**Scientist:** The target is an integrating conjugative element protein: MKRILGLIVFVSFQSIGADIYSIDVFVNHEQASRVKNCHDNCQIYDLDSTEVLLNSFFGELSSDIDEAYSVVEKKLNLPEWKTHEAQIIEAQKTITKAFYLGVKKYPAIVINEKNVIYGITDVARAVNDFMSNEDNR

The starting nanobody is: EVQLVESGGGLVQPGGSLRLSCAASGFLVLLYLMSWVRQAPGKGLEWIGRIDMLGDTIYNPSLKSLVTISRDNSKNTLYLQMNSLRAEDTATYYCARVLFPPSDISYWGQGTTVTVSS

Predicted complex (target, then binder):
Amino acid sequence: MKRILGLIVFVSFQSIGADIYSIDVFVNHEQASRVKNCHDNCQIYDLDSTEVLLNSFFGELSSDIDEAYSVVEKKLNLPEWKTHEAQIIEAQKTITKAFYLGVKKYPAIVINEKNVIYGITDVARAVNDFMSNEDNR
Amino acid sequence: EVQLVESGGGLVQPGGSLRLSCAASGFLVLLYLMSWVRQAPGKGLEWIGRIDMLGDTIYNPSLKSLVTISRDNSKNTLYLQMNSLRAEDTATYYCARVLFPPSDISYWGQGTTVTVSS
């Protein structure tokens, strides 16, 4: 452990994290096209994609479990299922990540897995807001 | 009608084990992100973990050595295995179909109560 109290002058901002190592943008399907300035270390996540992907491949499934199973069982044997499976799993990981990061609504931009900024899709504005709070006097 | 019905709760001694079940109707659990949460008396909700379509699980770090989530697709049923139970694990346990945003729609069961006591 490198506890550095006598070195505060040069590392007092070690944890300041002026470096941005991750930007996670959470949007619904409509908002995805409005995301701007997502470049290095930036990922865009569509939180509606699970439902869209399920409907795209399976169609509207019956609320009757036996009928739904019949449709699903047939479609799981199709060659294209593996591609759709991968997409659905990624969408489920996206929801998991949003939940883990404490994201409550969209649009949201999460900087360094900790700073959540709601209501904007322009990453440059979110970064400016983040940097202002870090340097605010 | 989406419904989730938890069962398997009861009284168990410290150090014991218990398996909870969540029977789903109105949808196929294999296609959805499913979760277990709990609420101890007088406390807020605590996330336990979740299972995705591939069966991959992620757990609350404070609980991950004690719990295992699994499912049986042929029975449309989700399970929570709990081991080495402690008095602080006394709670009502819920399963949920996880959607986003959480404030709009998350389907929850009625819960099953686990009491860990000598």

How does it sit, numbering each chain sequentially?

**Colleague:** All structures and binding effects here are computed, not measured. The binder's CDR1 leucines lie against target helices, around Phe58, Tyr69 and Val72. CDR2 meets the helical stretch from target Trp81 to Gln92, CDR3 reaches the target's loop at Val103 to Tyr106, and binder framework Trp47 rests on target Phe99.

**Scientist:** In CDR2, take leucine 54 to alanine and aspartate 56 to glutamine. The leucine touches target Glu85 and Ile89; the aspartate has no steady partner. Is this variant predicted to improve on the start?

**Colleague:** Yes, it improves and becomes the parent. Ala54 keeps target Ile89, and Gln56 grazes target Lys93. Neither change can be credited alone.

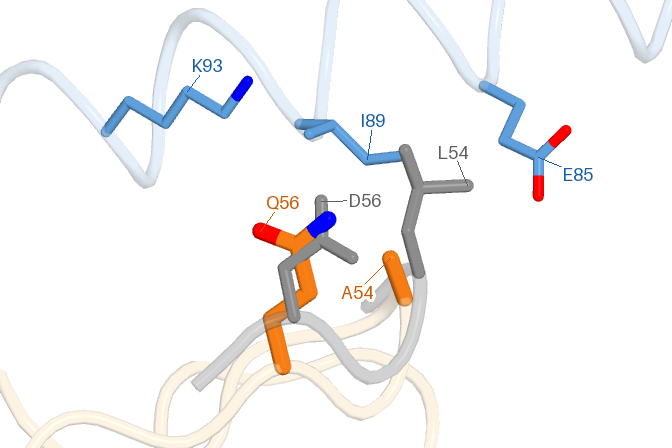
Leucine 54 to alanine and aspartate 56 to glutamine, old side chains gray and new orange, with target Glu85, Ile89 and Lys93 blue. The close-ups each come from a single predicted structure, whose polar contacts are dashed; the text follows the consensus of the predictions, so the two can differ.

**Scientist:** Binder Asp52 rests against target Gln92. Would you keep or drop aspartate 52 to serine?

**Colleague:** Drop it; predicted binding suffers badly, and no reliable pose emerges. Serine may lack the reach or charge to support CDR2 there.

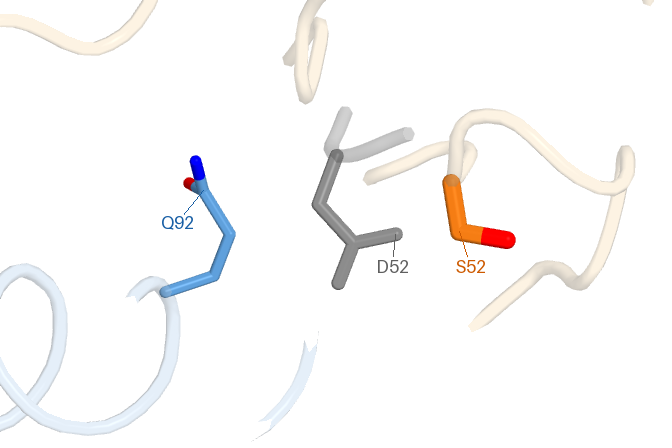
Aspartate 52 to serine, beside target Gln92.

**Scientist:** In CDR3, Arg97 brushes target Glu51, and Pro101 brushes target Lys104 and Lys105. Does arginine 97 to histidine with proline 101 to glycine leave affinity intact?

**Colleague:** No, predicted affinity drops, and the placement becomes uncertain. Lost positive charge or a floppier loop could be responsible.

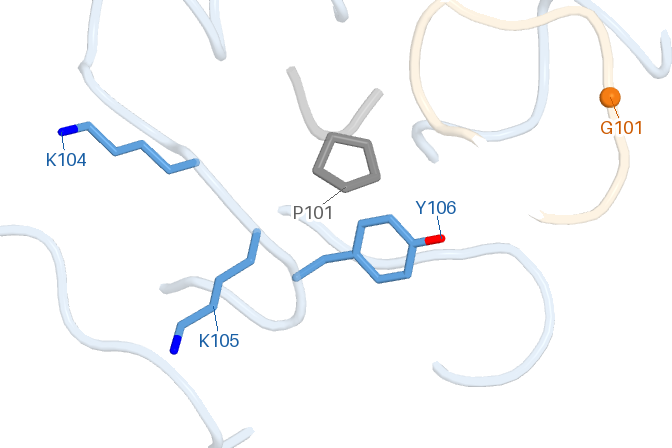
Proline 101 to glycine, laid onto the parent's pose, near target Lys104, Lys105 and Tyr106.

**Scientist:** Binder Leu30 lies on target Tyr69, and binder Gln56 skims target Lys93. Does leucine 30 to arginine with glutamine 56 to aspartate give the target a stronger partner?

**Colleague:** No, an equivalent one is predicted, so the parent stays. Arg30 grazes target Leu76, and binder Asp56 and Asp52 form salt bridges with target Lys93. Binder Leu28, however, loses target Ile65 and Ala68, so gains and losses may cancel.

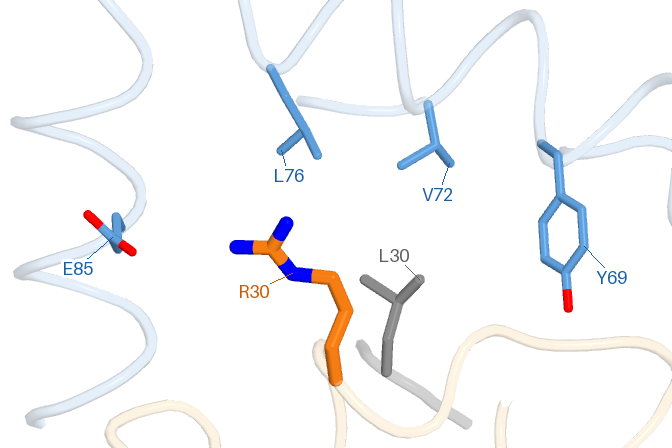
Leucine 30 to arginine, near target Tyr69, Val72 and Leu76.

**Scientist:** Binder Leu99 just reaches target Glu51, while binder Phe100 nestles among target Leu47, Ala98, Val103, Lys105 and Tyr106. Is leucine 99 to isoleucine with phenylalanine 100 to isoleucine an improvement?

**Colleague:** No, a predicted step backward, without a dependable pose. Losing the broad aromatic ring may leave space unfilled, though this variant doesn't separate the changes.

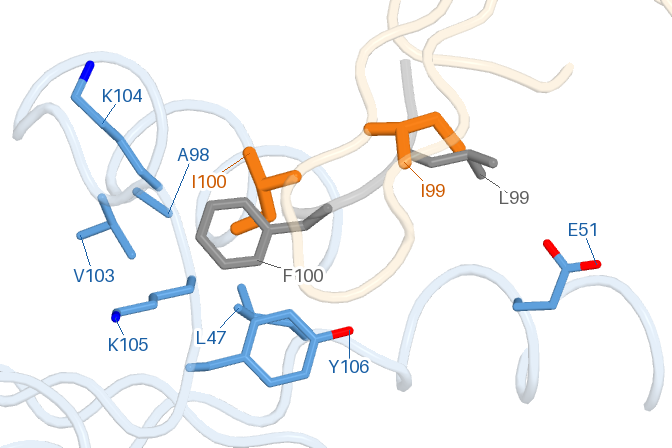
Leucine 99 and phenylalanine 100 each to isoleucine, near target Leu47, Glu51 and Tyr106.

**Scientist:** Binder Ala54 touches target Ile89. Would you keep alanine 54 to threonine?

**Colleague:** Drop it; modelled binding suffers. Thr54 still touches Ile89, but binder Trp47 loses target Tyr100 and binder Phe100 loses target Lys105. Perhaps the extra bulk nudges the whole binder.

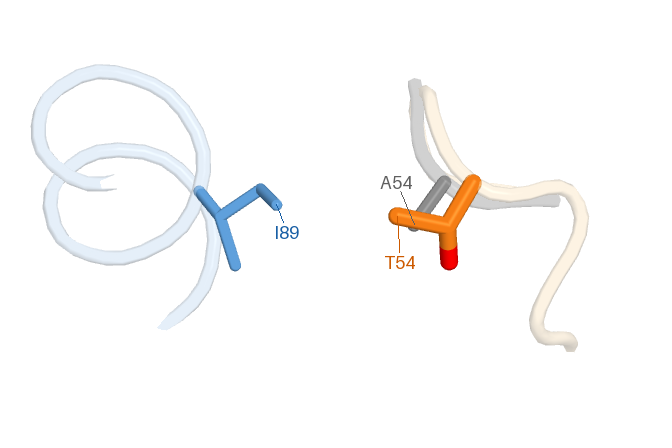
Alanine 54 to threonine, beside target Ile89.

**Scientist:** Binder Leu33 meets target Gln92 and Ile95, and binder Phe100 sits against the target's loop. Does leucine 33 to proline with phenylalanine 100 to tryptophan preserve affinity?

**Colleague:** No, predicted affinity falls sharply, with no trustworthy placement. Proline could distort the backbone, tryptophan could be too large, or both.

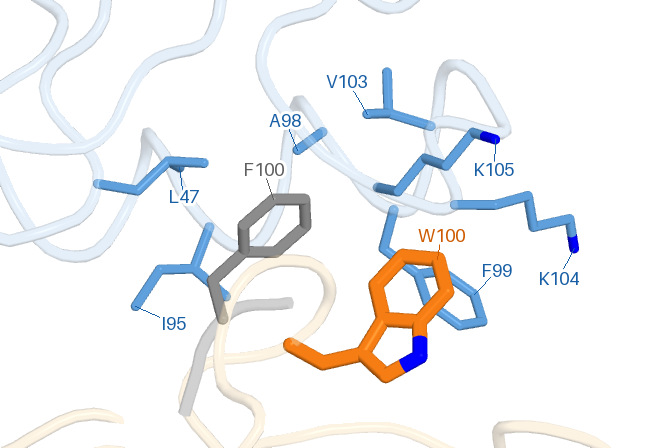
Phenylalanine 100 to tryptophan, among target Leu47, Ala98, Val103 and Lys105.

**Scientist:** Binder Tyr32 leans on target Leu54. Does tyrosine 32 to asparagine make a stronger partner?

**Colleague:** No, the prediction is about equal, and the parent stays. Asn32 only brushes target Gln92, suggesting that the ring's contact contributes little.

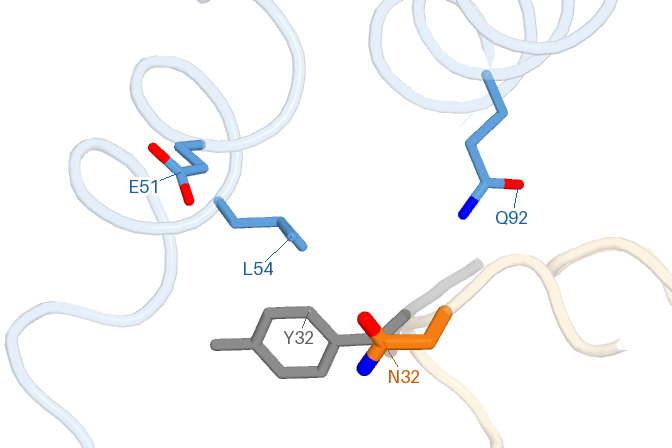
Tyrosine 32 to asparagine, near target Glu51, Leu54 and Gln92.

**Scientist:** In CDR1, Leu28 fits among target Ile65, Ala68, Tyr69 and Val72. Is leucine 28 to phenylalanine an improvement, together with phenylalanine 100 to valine at the target's loop?

**Colleague:** No, a large step backward is predicted, and the pose is unresolved. One site may be crowded and the other underfilled.

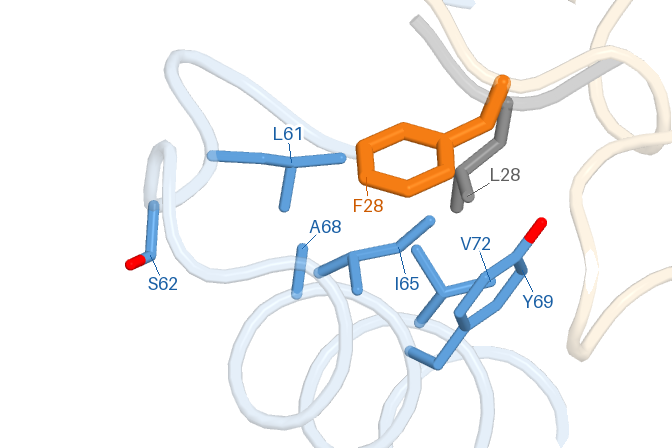
Leucine 28 to phenylalanine, near target Leu61, Ile65, Tyr69 and Val72.

**Scientist:** Binder Leu30 contacts target Tyr69, and binder Arg97 grazes target Glu51. Would you keep leucine 30 to glutamate with arginine 97 to lysine?

**Colleague:** Drop it; computed binding suffers greatly, leaving no convincing pose. The Arg30 variant holds level, so losing leucine seems an insufficient explanation. The negative charge or lysine's shorter reach may matter.

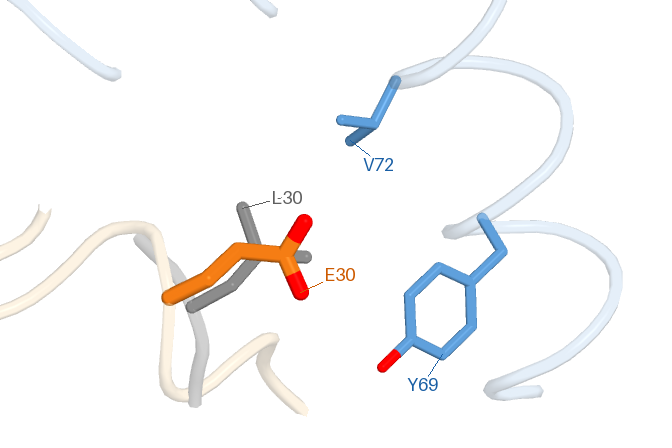
Leucine 30 to glutamate, beside target Tyr69 and Val72.

**Scientist:** Binder Leu31 presses against target Phe58 and Val72, and its backbone hydrogen-bonds to target Gln92. Does leucine 31 to tyrosine leave affinity intact?

**Colleague:** No, expected affinity drops steeply, and the binder can't be placed reliably. This greasy patch probably cannot accommodate a larger ring with a polar tip.

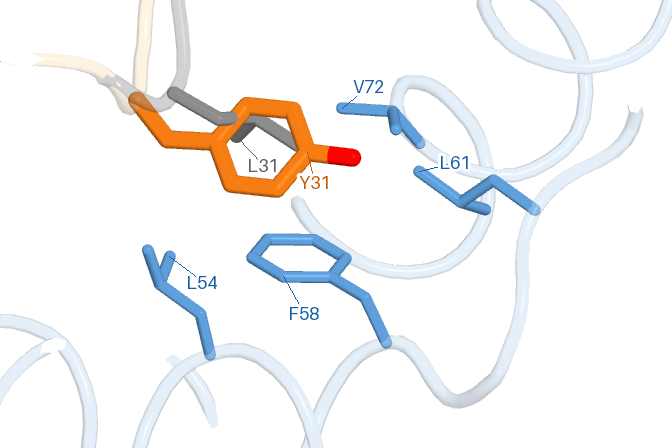
Leucine 31 to tyrosine, among target Leu54, Phe58, Leu61 and Val72.

**Scientist:** Does leucine 28 to phenylalanine alone, where leucine meets the target helix from Ile65 to Val72, give a stronger partner?

**Colleague:** No, a much weaker one is predicted, again without a settled pose. This change is harmful even with binder Phe100 present, suggesting that shape matters here as well as hydrophobicity.

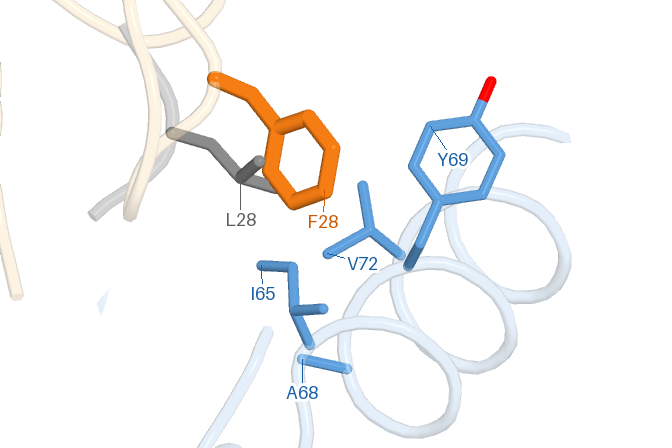
Leucine 28 to phenylalanine, against target Ile65, Ala68, Tyr69 and Val72.

**Scientist:** At those same helix and loop contacts, is leucine 28 to methionine with phenylalanine 100 to aspartate an improvement?

**Colleague:** No, a large predicted setback, with the placement in doubt. Burying a charge where the ring sits is probably costly; methionine's share is unknown.

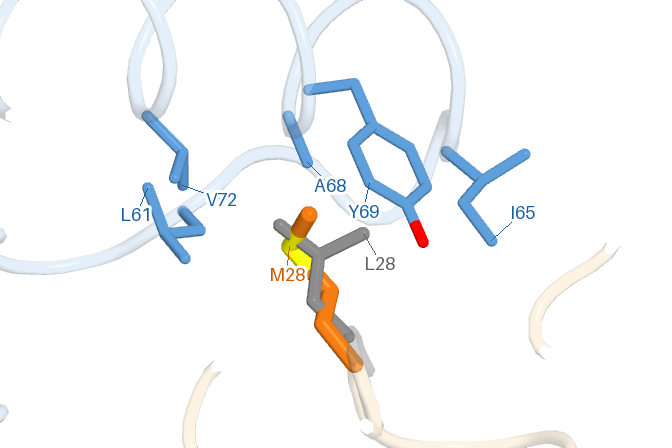
Leucine 28 to methionine, near target Ile65, Ala68, Tyr69 and Val72.

**Scientist:** Binder Pro101 lightly contacts target Lys104 and Lys105. Keep or drop proline 101 to lysine?

**Colleague:** Drop it; predicted binding suffers, and no clear pose emerges. The lysines may repel, although lost rigidity would also fit the earlier glycine variant.

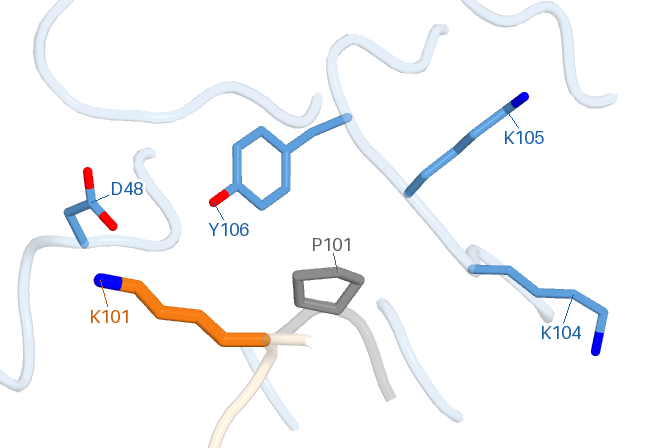
Proline 101 to lysine, near target Asp48, Lys104, Lys105 and Tyr106.

**Scientist:** Binder Met53 contacts target Trp81, Glu85, Ile88 and Ile89, with a backbone hydrogen bond to Gln92. Binder Pro102 skims target Val103 and Lys104. Does methionine 53 to isoleucine with proline 102 to phenylalanine leave affinity unchanged?

**Colleague:** No, predicted affinity actually increases, making this the parent. Ile53 trades contact with target Glu85 for Gln92 and keeps its hydrogen bond. Phe102 and binder Pro101 settle on target Phe99. Binder Arg50 gains a hydrogen bond to target Thr96, while binder Leu31 loses its bond to Gln92. Better hydrophobic packing may explain the gain, from either change or both.

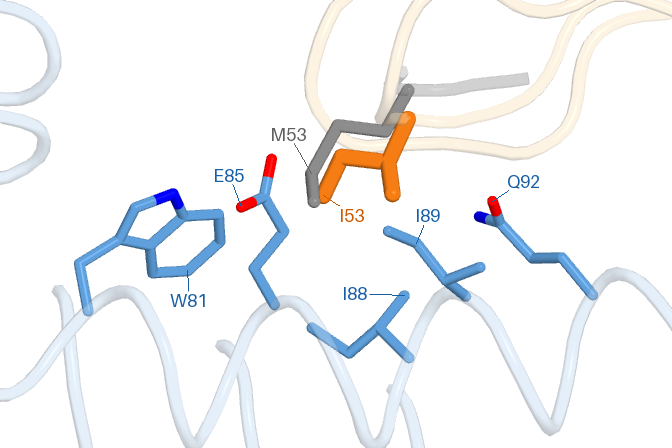
Methionine 53 to isoleucine, among target Trp81, Glu85, Ile88, Ile89 and Gln92.

**Scientist:** Binder Leu99 now grazes target Leu47 and Ile95. Does leucine 99 to isoleucine give a stronger partner?

**Colleague:** Yes, a much stronger one is predicted, and the change is kept. Ile99 adds faint contacts with target Tyr45 and Glu51, and binder Trp47 gains target Thr96. These hardly explain so large a gain. The result points to Ile100 as the problem in the earlier double-isoleucine variant, although the parent differs.

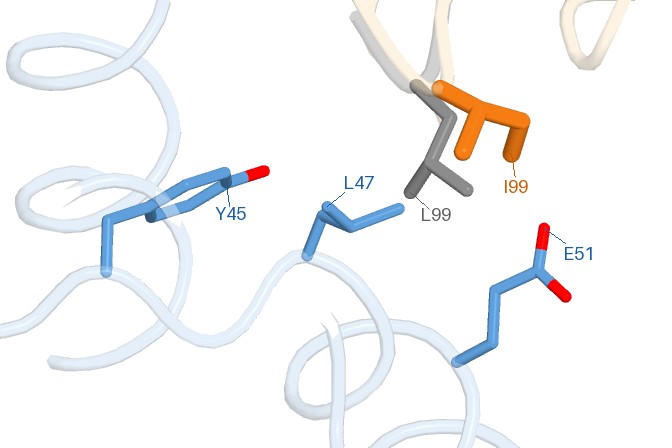
Leucine 99 to isoleucine, near target Tyr45, Leu47 and Glu51.

**Scientist:** Which design is best overall?

**Colleague:** That variant, carrying Ile53, Ala54, Gln56, Ile99 and Phe102. Its interface is confidently modelled, and its predicted binding is far better than the start's: EVQLVESGGGLVQPGGSLRLSCAASGFLVLLYLMSWVRQAPGKGLEWIGRIDIAGQTIYNPSLKSLVTISRDNSKNTLYLQMNSLRAEDTATYYCARVIFPFSDISYWGQGTTVTVSS

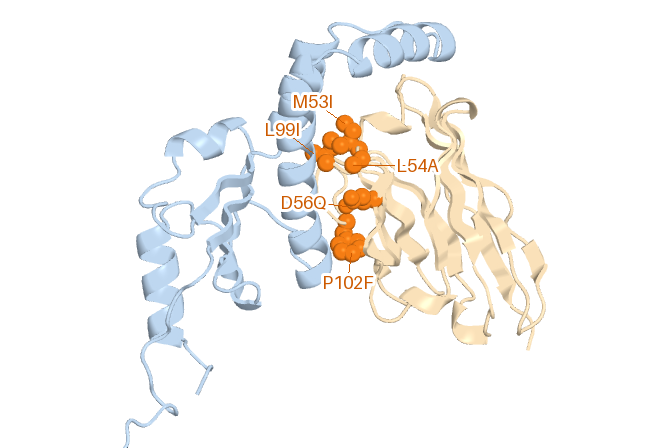
The final complex, target pale blue and binder pale orange, with side chains that differ from the start as orange spheres.

**Scientist:** What does this target want from a binder?

**Colleague:** The predictions favor closely fitted hydrophobic side chains on all three binder loops. In CDR1, that means Leu28 and Leu31 around target Val72, while position 32 is more forgiving. In CDR2, it means Ile53 against target Trp81 and Ile88, flanked by Asp52 at target Gln92 and a small Ala54. In CDR3, they favor Ile99, the Phe100 ring between target Leu47 and Tyr106, and Pro101 and Phe102 on target Phe99. Binder Arg97 adds a salt bridge to target Glu51 in the final model.

They disfavor aromatic rings at binder positions 28 and 31, serine at 52, threonine at 54 and lysine at 101. Every variant replacing binder Arg97 or Phe100 also fares worse, though always alongside another change, so keeping both is the cautious choice.